# Nanobody variants against L-dopachrome isomerase

The target was L-dopachrome isomerase from Physalacriaceae.

Target sequence: MPTLEIKTNAPIADVNAFASQFSQEAARILEKPEAVFSILVTPVPTMLFAGTPDPTFSMSVTCLDTLSPEKNIVYSKELFAFVEKSLGIMNNRGYITFLDPGRPNLGLHSTTFASMFGDS

Starting nanobody (VHH) sequence: QWQLVESGGGLVQAGGSLRLSCTASGFTGKIEAMGWYRQTAGNEREWVAYIFSRSPPLYADSVKGRFTISRDNAKNTVYLQMNSLKPEDTAVYYCTALASSDDGFEKLYWGQGTPVTVSS

This is the structural model for those sequences.
Amino acid sequence: MPTLEIKTNAPIADVNAFASQFSQEAARILEKPEAVFSILVTPVPTMLFAGTPDPTFSMSVTCLDTLSPEKNIVYSKELFAFVEKSLGIMNNRGYITFLDPGRPNLGLHSTTFASMFGDS
Amino acid sequence: QWQLVESGGGLVQAGGSLRLSCTASGFTGKIEAMGWYRQTAGNEREWVAYIFSRSPPLYADSVKGRFTISRDNAKNTVYLQMNSLKPEDTAVYYCTALASSDDGFEKLYWGQGTPVTVSS
């Protein structure tokens, strides 16, 4: 059950259209059904990267049973490519955080994934 | 070798009905969910409906109230009942399964697709 959040000071003409693009691209990259994605897009008026206000972003990727050091290299490449294509931000002006919270630490339906599907 | 075998596609008049089915076999890992994507001409694939073992079904807004997904757990089979079909529903419909691979990571598996044509 992936959650992706992006914060950026880059201009976005249509935030809802961008969010839809991001959702579809994330589902393709992580190989999960789009139906299970949570997508947050936050325009932020003030951000610095390397001490400068030029366009930058901060992204987090929270996902169960998907992430590994090897797979994260591929996801990073694909997500940075999407950010550059869609926002014009080069791959040296933002960080992407990958986090697997573990099934006991992710909730849905007023319970946890560990309770519904077993602990892994 | 895993398989997703789709059936039930074809040609139907607007306002008519079709029932798609998909049987999963040969998966070594647990199947967490099954569902349907579709691809209309000139567009990217989009999700249609998903069913999980312990959750209510999920539907895309464009098909709510017209399409119903159901499953037979004993056969690892899902069905898509498509009622009140519109020409806009013309697409290739892909069965999908969210399942664990041998290394324990979840990913989405794709069937070959079954064409549905709704004539006006």

All structures and binding effects described here were predicted by computation, and none was measured.

## CDR2 and CDR3 at the target's loops

Y50R (numbered sequentially along the chain, as were all residues) was predicted to be detrimental to binding relative to the starting design, which served as the template. In CDR2, Y50 had packed against P33 in a target loop. The mutant could not be placed on the target with confidence, but a flexible, charged arginine was plausibly a poor substitute for an aromatic face against proline.

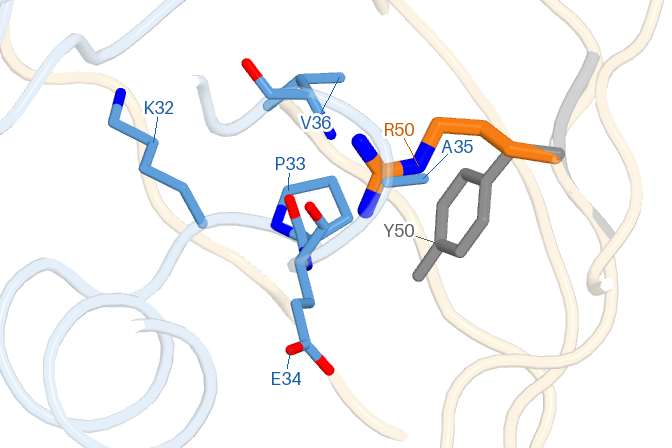
Y50R laid onto the template's pose, with the old side chain in gray, the new one in orange and target residues K32 to V36 in blue. Dashes in these pictures mark polar contacts in a single prediction; the description keeps to bonds found in a majority of the models.

Owing to E106D, the complex was predicted to weaken. E106 in CDR3 had formed a salt bridge and a backbone hydrogen bond with target K32, and its main chain had bonded to that of target D65 despite their like charges. No reliable pose emerged for the mutant. Aspartate kept the charge but was one methylene shorter, suggesting that reach mattered.

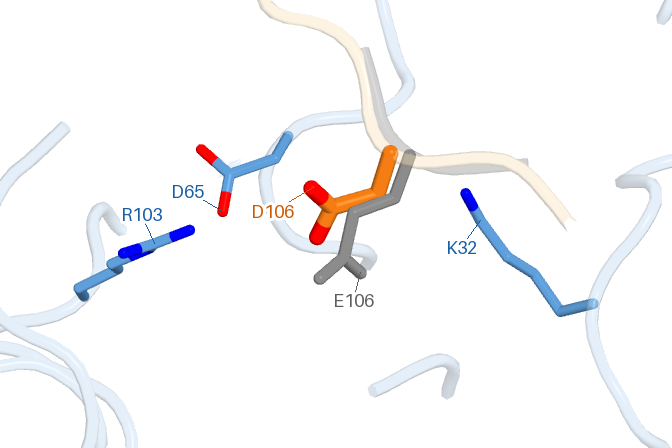
E106D beside target K32, D65 and R103.

With S101D applied, predicted binding was greatly enhanced, and this mutant became the template. Neither serine nor aspartate at this CDR3 position held a steady contact with the target, and binder F52 lost its packing on target M1. The contacts therefore did not explain the gain, although longer-range electrostatics or an altered loop shape may have contributed.

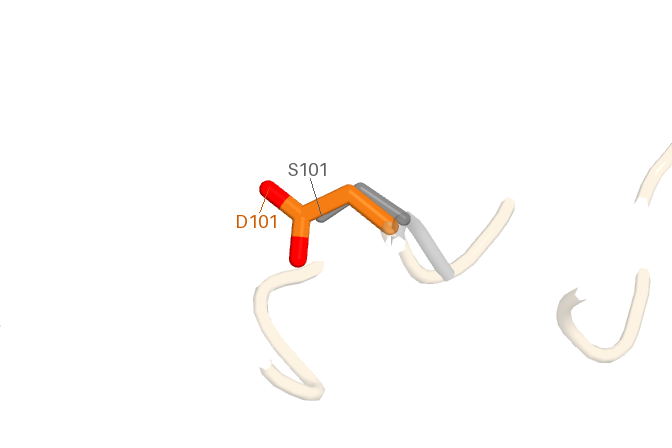
S101D, with no target residue near enough to be drawn.

## Binder positions 50, 55 and 105

Relative to the template, S55D/F105I was expected to be strongly detrimental to binding. In CDR2, S55 had only grazed target H109 and M116, whereas D55 packed against H109 and hydrogen-bonded to it. In CDR3, F105 had rested on target T66, S68 and K71, and I105 retained only T66 and K71. Binder R54 also lost its packing on target F117. The new hydrogen bond apparently failed to offset these losses, though neither change could be blamed individually.

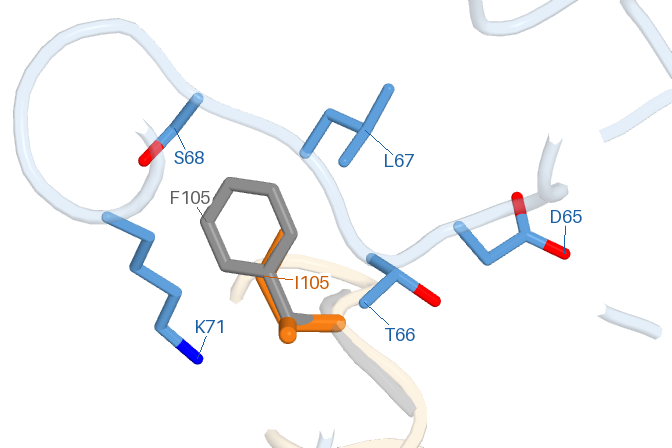
The F105I change beside target residues D65 to S68 and K71.

Owing to Y50I, the modelled complex weakened markedly. Tyrosine had lain against target P33, while the isoleucine mutant had no dependable pose. Hydrophobic character alone seemed insufficient here, perhaps because a short, β-branched side chain could not offer proline a flat surface.

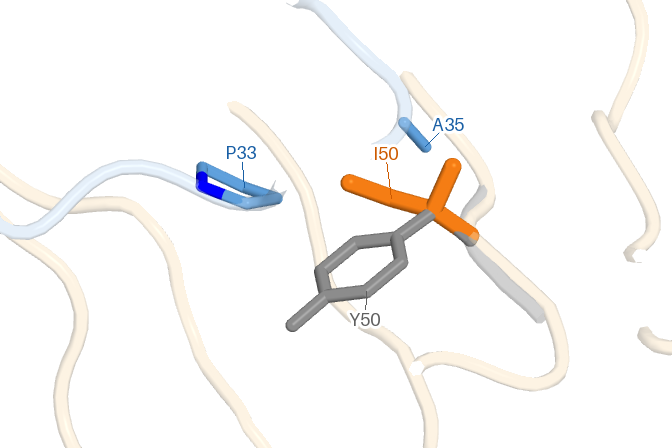
Y50I with target P33 and A35.

With F105H applied, computed binding was sharply reduced. Histidine packed against target K71 and hydrogen-bonded to it, but gave up the contacts that phenylalanine had made with target T66 and S68. This suggested that broad nonpolar coverage of the patch was worth more than a polar bond to an exposed lysine.

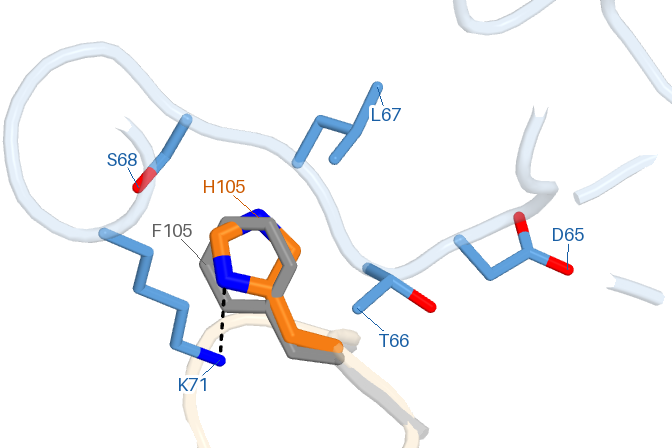
F105H facing target T66, S68 and K71.

F105Y was predicted to be about neutral for binding relative to the template, which kept F105. Tyrosine covered target T66, S68 and K71 just as phenylalanine had. An added hydroxyl thus appeared tolerable when the six-membered ring and its packing were preserved.

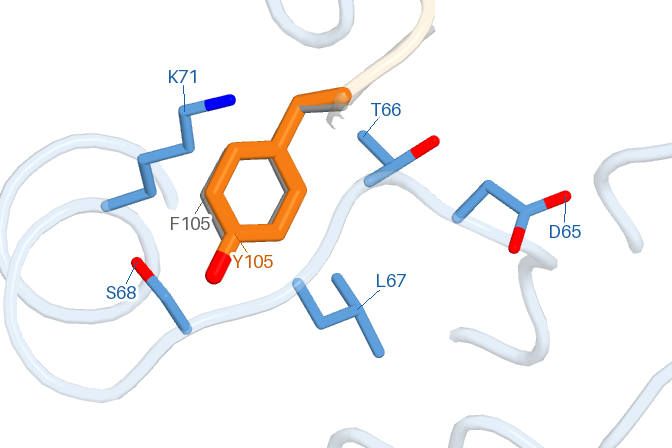
F105Y next to target residues D65 to S68 and K71.

As a result of Y50M, the complex was expected to weaken greatly. No trustworthy pose showed what replaced the contact between tyrosine and target P33. Methionine, though nonpolar and flexible, also failed to stand in for tyrosine, which supported a preference for an aromatic ring.

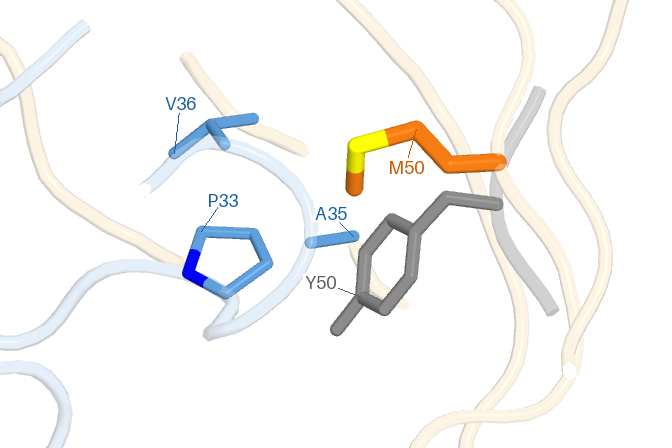
Y50M near target P33, A35 and V36.

## The CDR2 rim and the CDR3 stem

With S53G applied, modelled binding was reduced. Both serine and glycine at this CDR2 position only brushed target F117. The neighbouring binder R54, however, lost its hydrogen bond to the backbone of target M116 and its packing on M116 and F117, while binder F52 regained contact with target M1. Glycine may have loosened the loop that held R54 against this target helix.

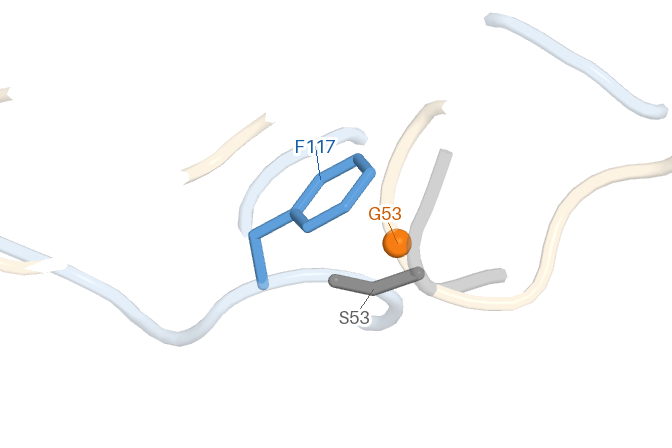
S53G alongside target F117.

K107T was computed to be highly detrimental to binding compared with the template. K107 in CDR3 had made only glancing contact with target E31 and K32, and the mutant's placement was uncertain. Such light contact did not account for so large an effect. Loss of a positive charge near target E31, or β-branching between the backbone-bonded binder residues E106 and L108, offered possible reasons.

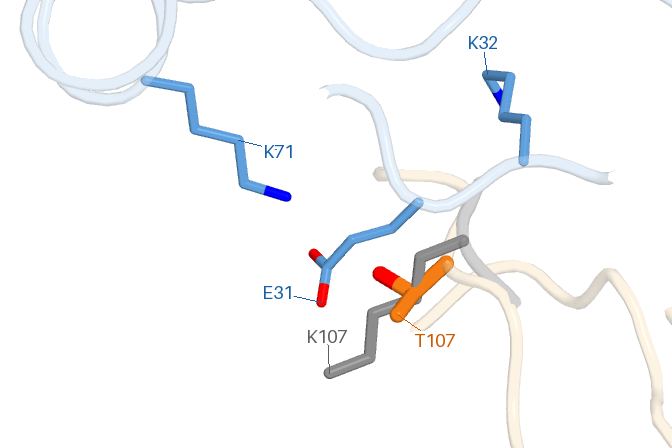
K107T with target E31, K32 and K71.

Owing to P56K/E106D, the predicted complex became much weaker. P56 in CDR2 had scarcely reached target H109, whereas E106 had engaged target K32 and D65, and the mutant gave no reliable pose. E106D had already been unfavourable alone in the starting design. Replacing a rigid proline may have added to the cost, but P56K was not examined separately.

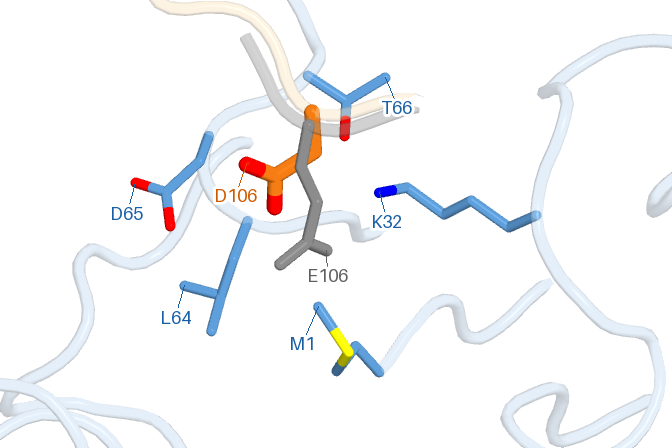
The E106D change among target M1, K32, L64, D65 and T66.

## CDR3 near target D65 and K71

With S100K applied, binding was predicted to be enhanced, and the change joined S101D in the template. S100 had lacked any steady target contact, while the longer lysine reached target D65 and packed against it. Placing a positive charge beside that acidic residue probably outweighed repulsion from the nearby target R103.

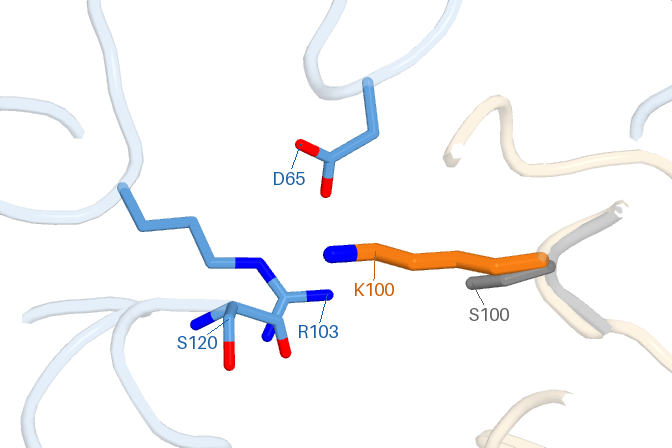
S100K near target D65, R103 and S120.

Relative to this template, G104N/F105L was expected to be beneficial for binding, and both changes were carried forward. G104 had skimmed target D65, whereas N104 made no lasting contact. L105 kept target T66 and K71 and exchanged S68 for D65 and L67. Elsewhere, binder D101 gained a salt bridge with target K71, and binder K107 and L108 gained packing on target E31. Binder K100 no longer packed on target D65 but was paired with it in a salt bridge. CDR3 seemed to have settled differently, an effect that could not be assigned to either change alone.

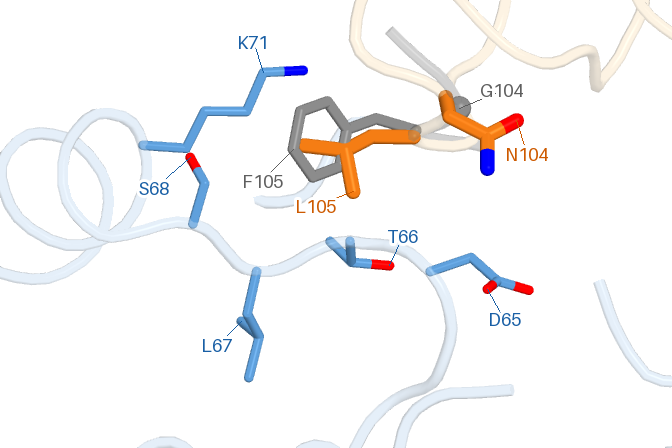
G104N/F105L beside target residues D65 to S68 and K71.

Because of K100Q, the modelled complex weakened substantially. Lysine had formed a salt bridge with target D65, while glutamine made only a faint contact with target R103. Relief of the repulsion from R103 evidently did not compensate. Together with the comparison between serine and lysine, this pointed to positive charge, rather than length alone, as the useful property.

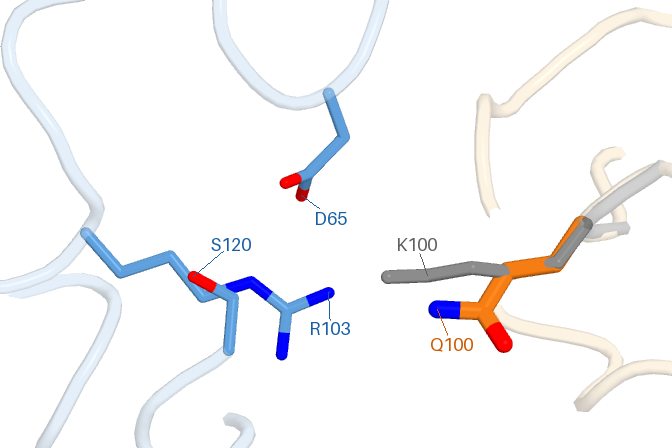
K100Q with target D65, R103 and S120.

With Y50V/K100Q applied, expected binding was severely reduced. The changes removed both the ring that had covered target P33 and the charge that had paired with target D65, and the mutant could not be positioned reliably. Since K100Q alone had caused a large predicted loss, the share due to valine remained unknown.

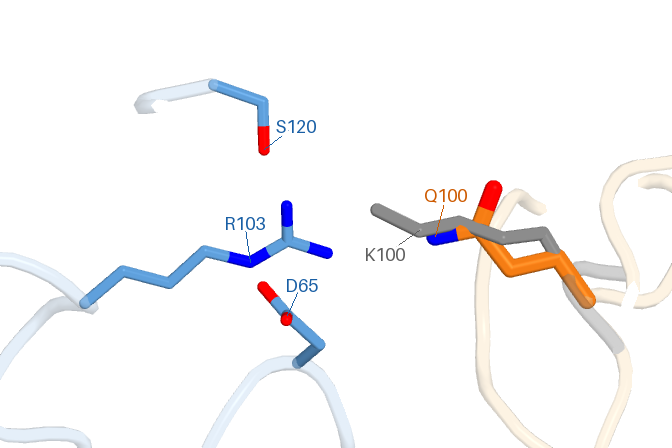
The K100Q change of the double mutant near target D65, R103 and S120.

## Contacts around target P33, R103 and M116

R54F/L98W was predicted to be very detrimental to binding relative to the template. R54 in CDR2 had packed on target M116 and hydrogen-bonded to its backbone, and L98 in CDR3 had lain against target P33. The mutant's pose was unresolved. A phenylalanine side chain could not donate a hydrogen bond, and tryptophan may have crowded the proline, but the two effects were not separated.

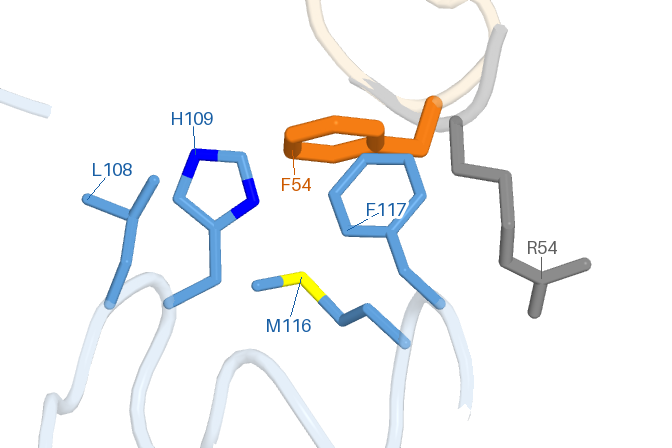
The R54F change beside the target's L108, H109, M116 and F117.

Owing to K100R/D101F, the complex was computed to weaken. R100 preserved the salt bridge with target D65 and also packed on it, still close to target R103. F101 lost the salt bridge with target K71 and found no steady contact in its place. In addition, binder K107 came near the like charge of target K71, binder L105 lost its packing on target D65, and binder E106 lost a salt bridge with target R103. A poorer charge balance around K71 was a plausible cause, although a cost from arginine could not be excluded.

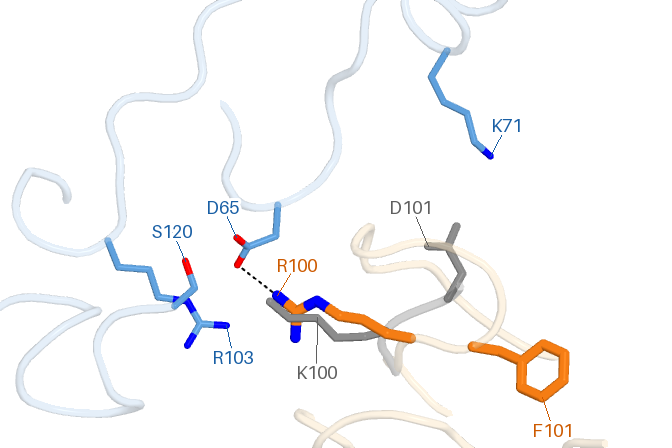
K100R/D101F with target D65, K71, R103 and S120.

With L108F applied, predicted binding fell steeply. Binder L108 in CDR3 had packed along target E31, K32 and P33 and shared a main-chain hydrogen bond with E31. No convincing pose was obtained for the mutant. The larger, rigid ring may not have fitted where the two backbones came so close.

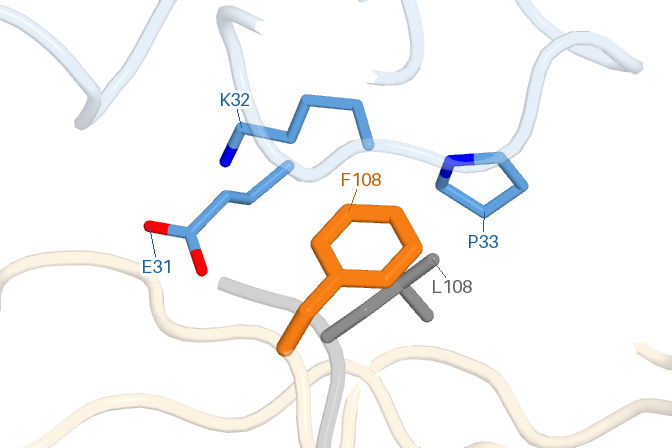
L108F laid onto the template's pose, next to target E31, K32 and P33.

E32I was expected to be roughly neutral for binding relative to the template and was not carried forward. Binder E32 in CDR1 had formed a salt bridge with target R103, whereas isoleucine had no persistent contact. Binder R54 also lost its packing on target M116, and binder E106 lost its backbone hydrogen bond to target K32 and its salt bridge with R103. The contacts did not explain why these losses cost so little.

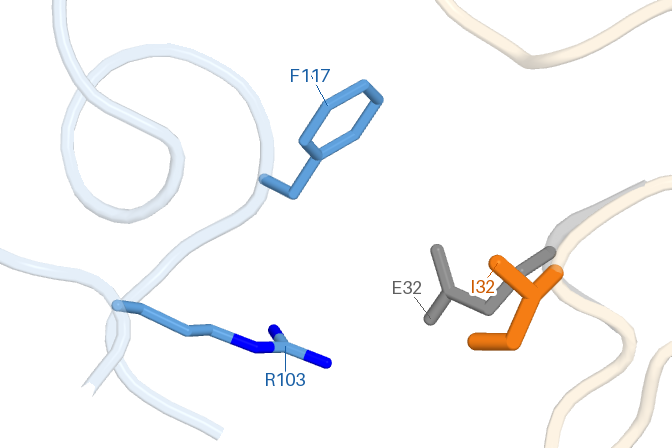
E32I near target R103 and F117.

## The interface as a whole

The best design in the series was S100K/S101D/G104N/F105L, which was predicted to bind far better than the starting nanobody and had a confidently modelled interface.

Final nanobody sequence: QWQLVESGGGLVQAGGSLRLSCTASGFTGKIEAMGWYRQTAGNEREWVAYIFSRSPPLYADSVKGRFTISRDNAKNTVYLQMNSLKPEDTAVYYCTALAKDDDNLEKLYWGQGTPVTVSS

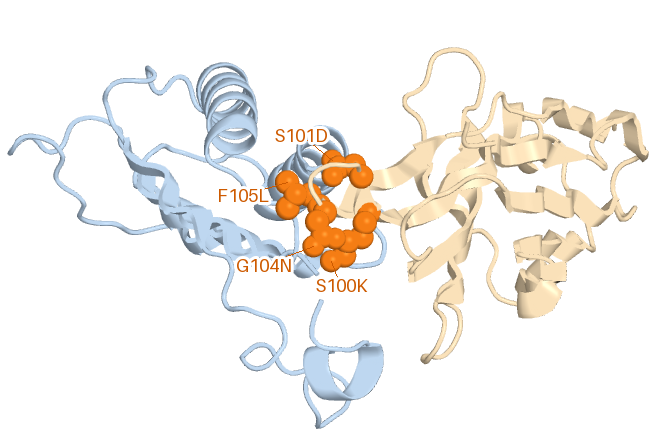
The whole final complex, with the target in pale blue, the binder in pale orange and the side chains that differ from the start as orange spheres.

The predictions favoured a close fit around the target loop from E31 to V36. Binder Y50, L98 and L108 surrounded target P33, while binder Y37, W47, F52 and L58 met target E34 to V36. Tyrosine was preferred at binder position 50 over arginine, isoleucine and methionine. Along the CDR3 stem, the preferred residues were glutamate over aspartate at 106, lysine over threonine at 107 and leucine over phenylalanine at 108.

At the target patch from D65 to K71, the predictions favoured complementary charges beside a nonpolar contact. In the binder, this meant lysine at 100 facing target D65, aspartate at 101 facing target K71, and leucine at 105 together with asparagine at 104. Phenylalanine and tyrosine had been interchangeable at 105, whereas histidine, and isoleucine in combination with S55D, fared much worse. At the rim, the models favoured keeping binder S53 and R54 by target M116, while the charge of binder E32 appeared dispensable. The changes to avoid, according to these predictions, were those that removed the ring or added bulk beside target P33, shortened binder E106, neutralized the CDR3 charges or put glycine at binder position 53.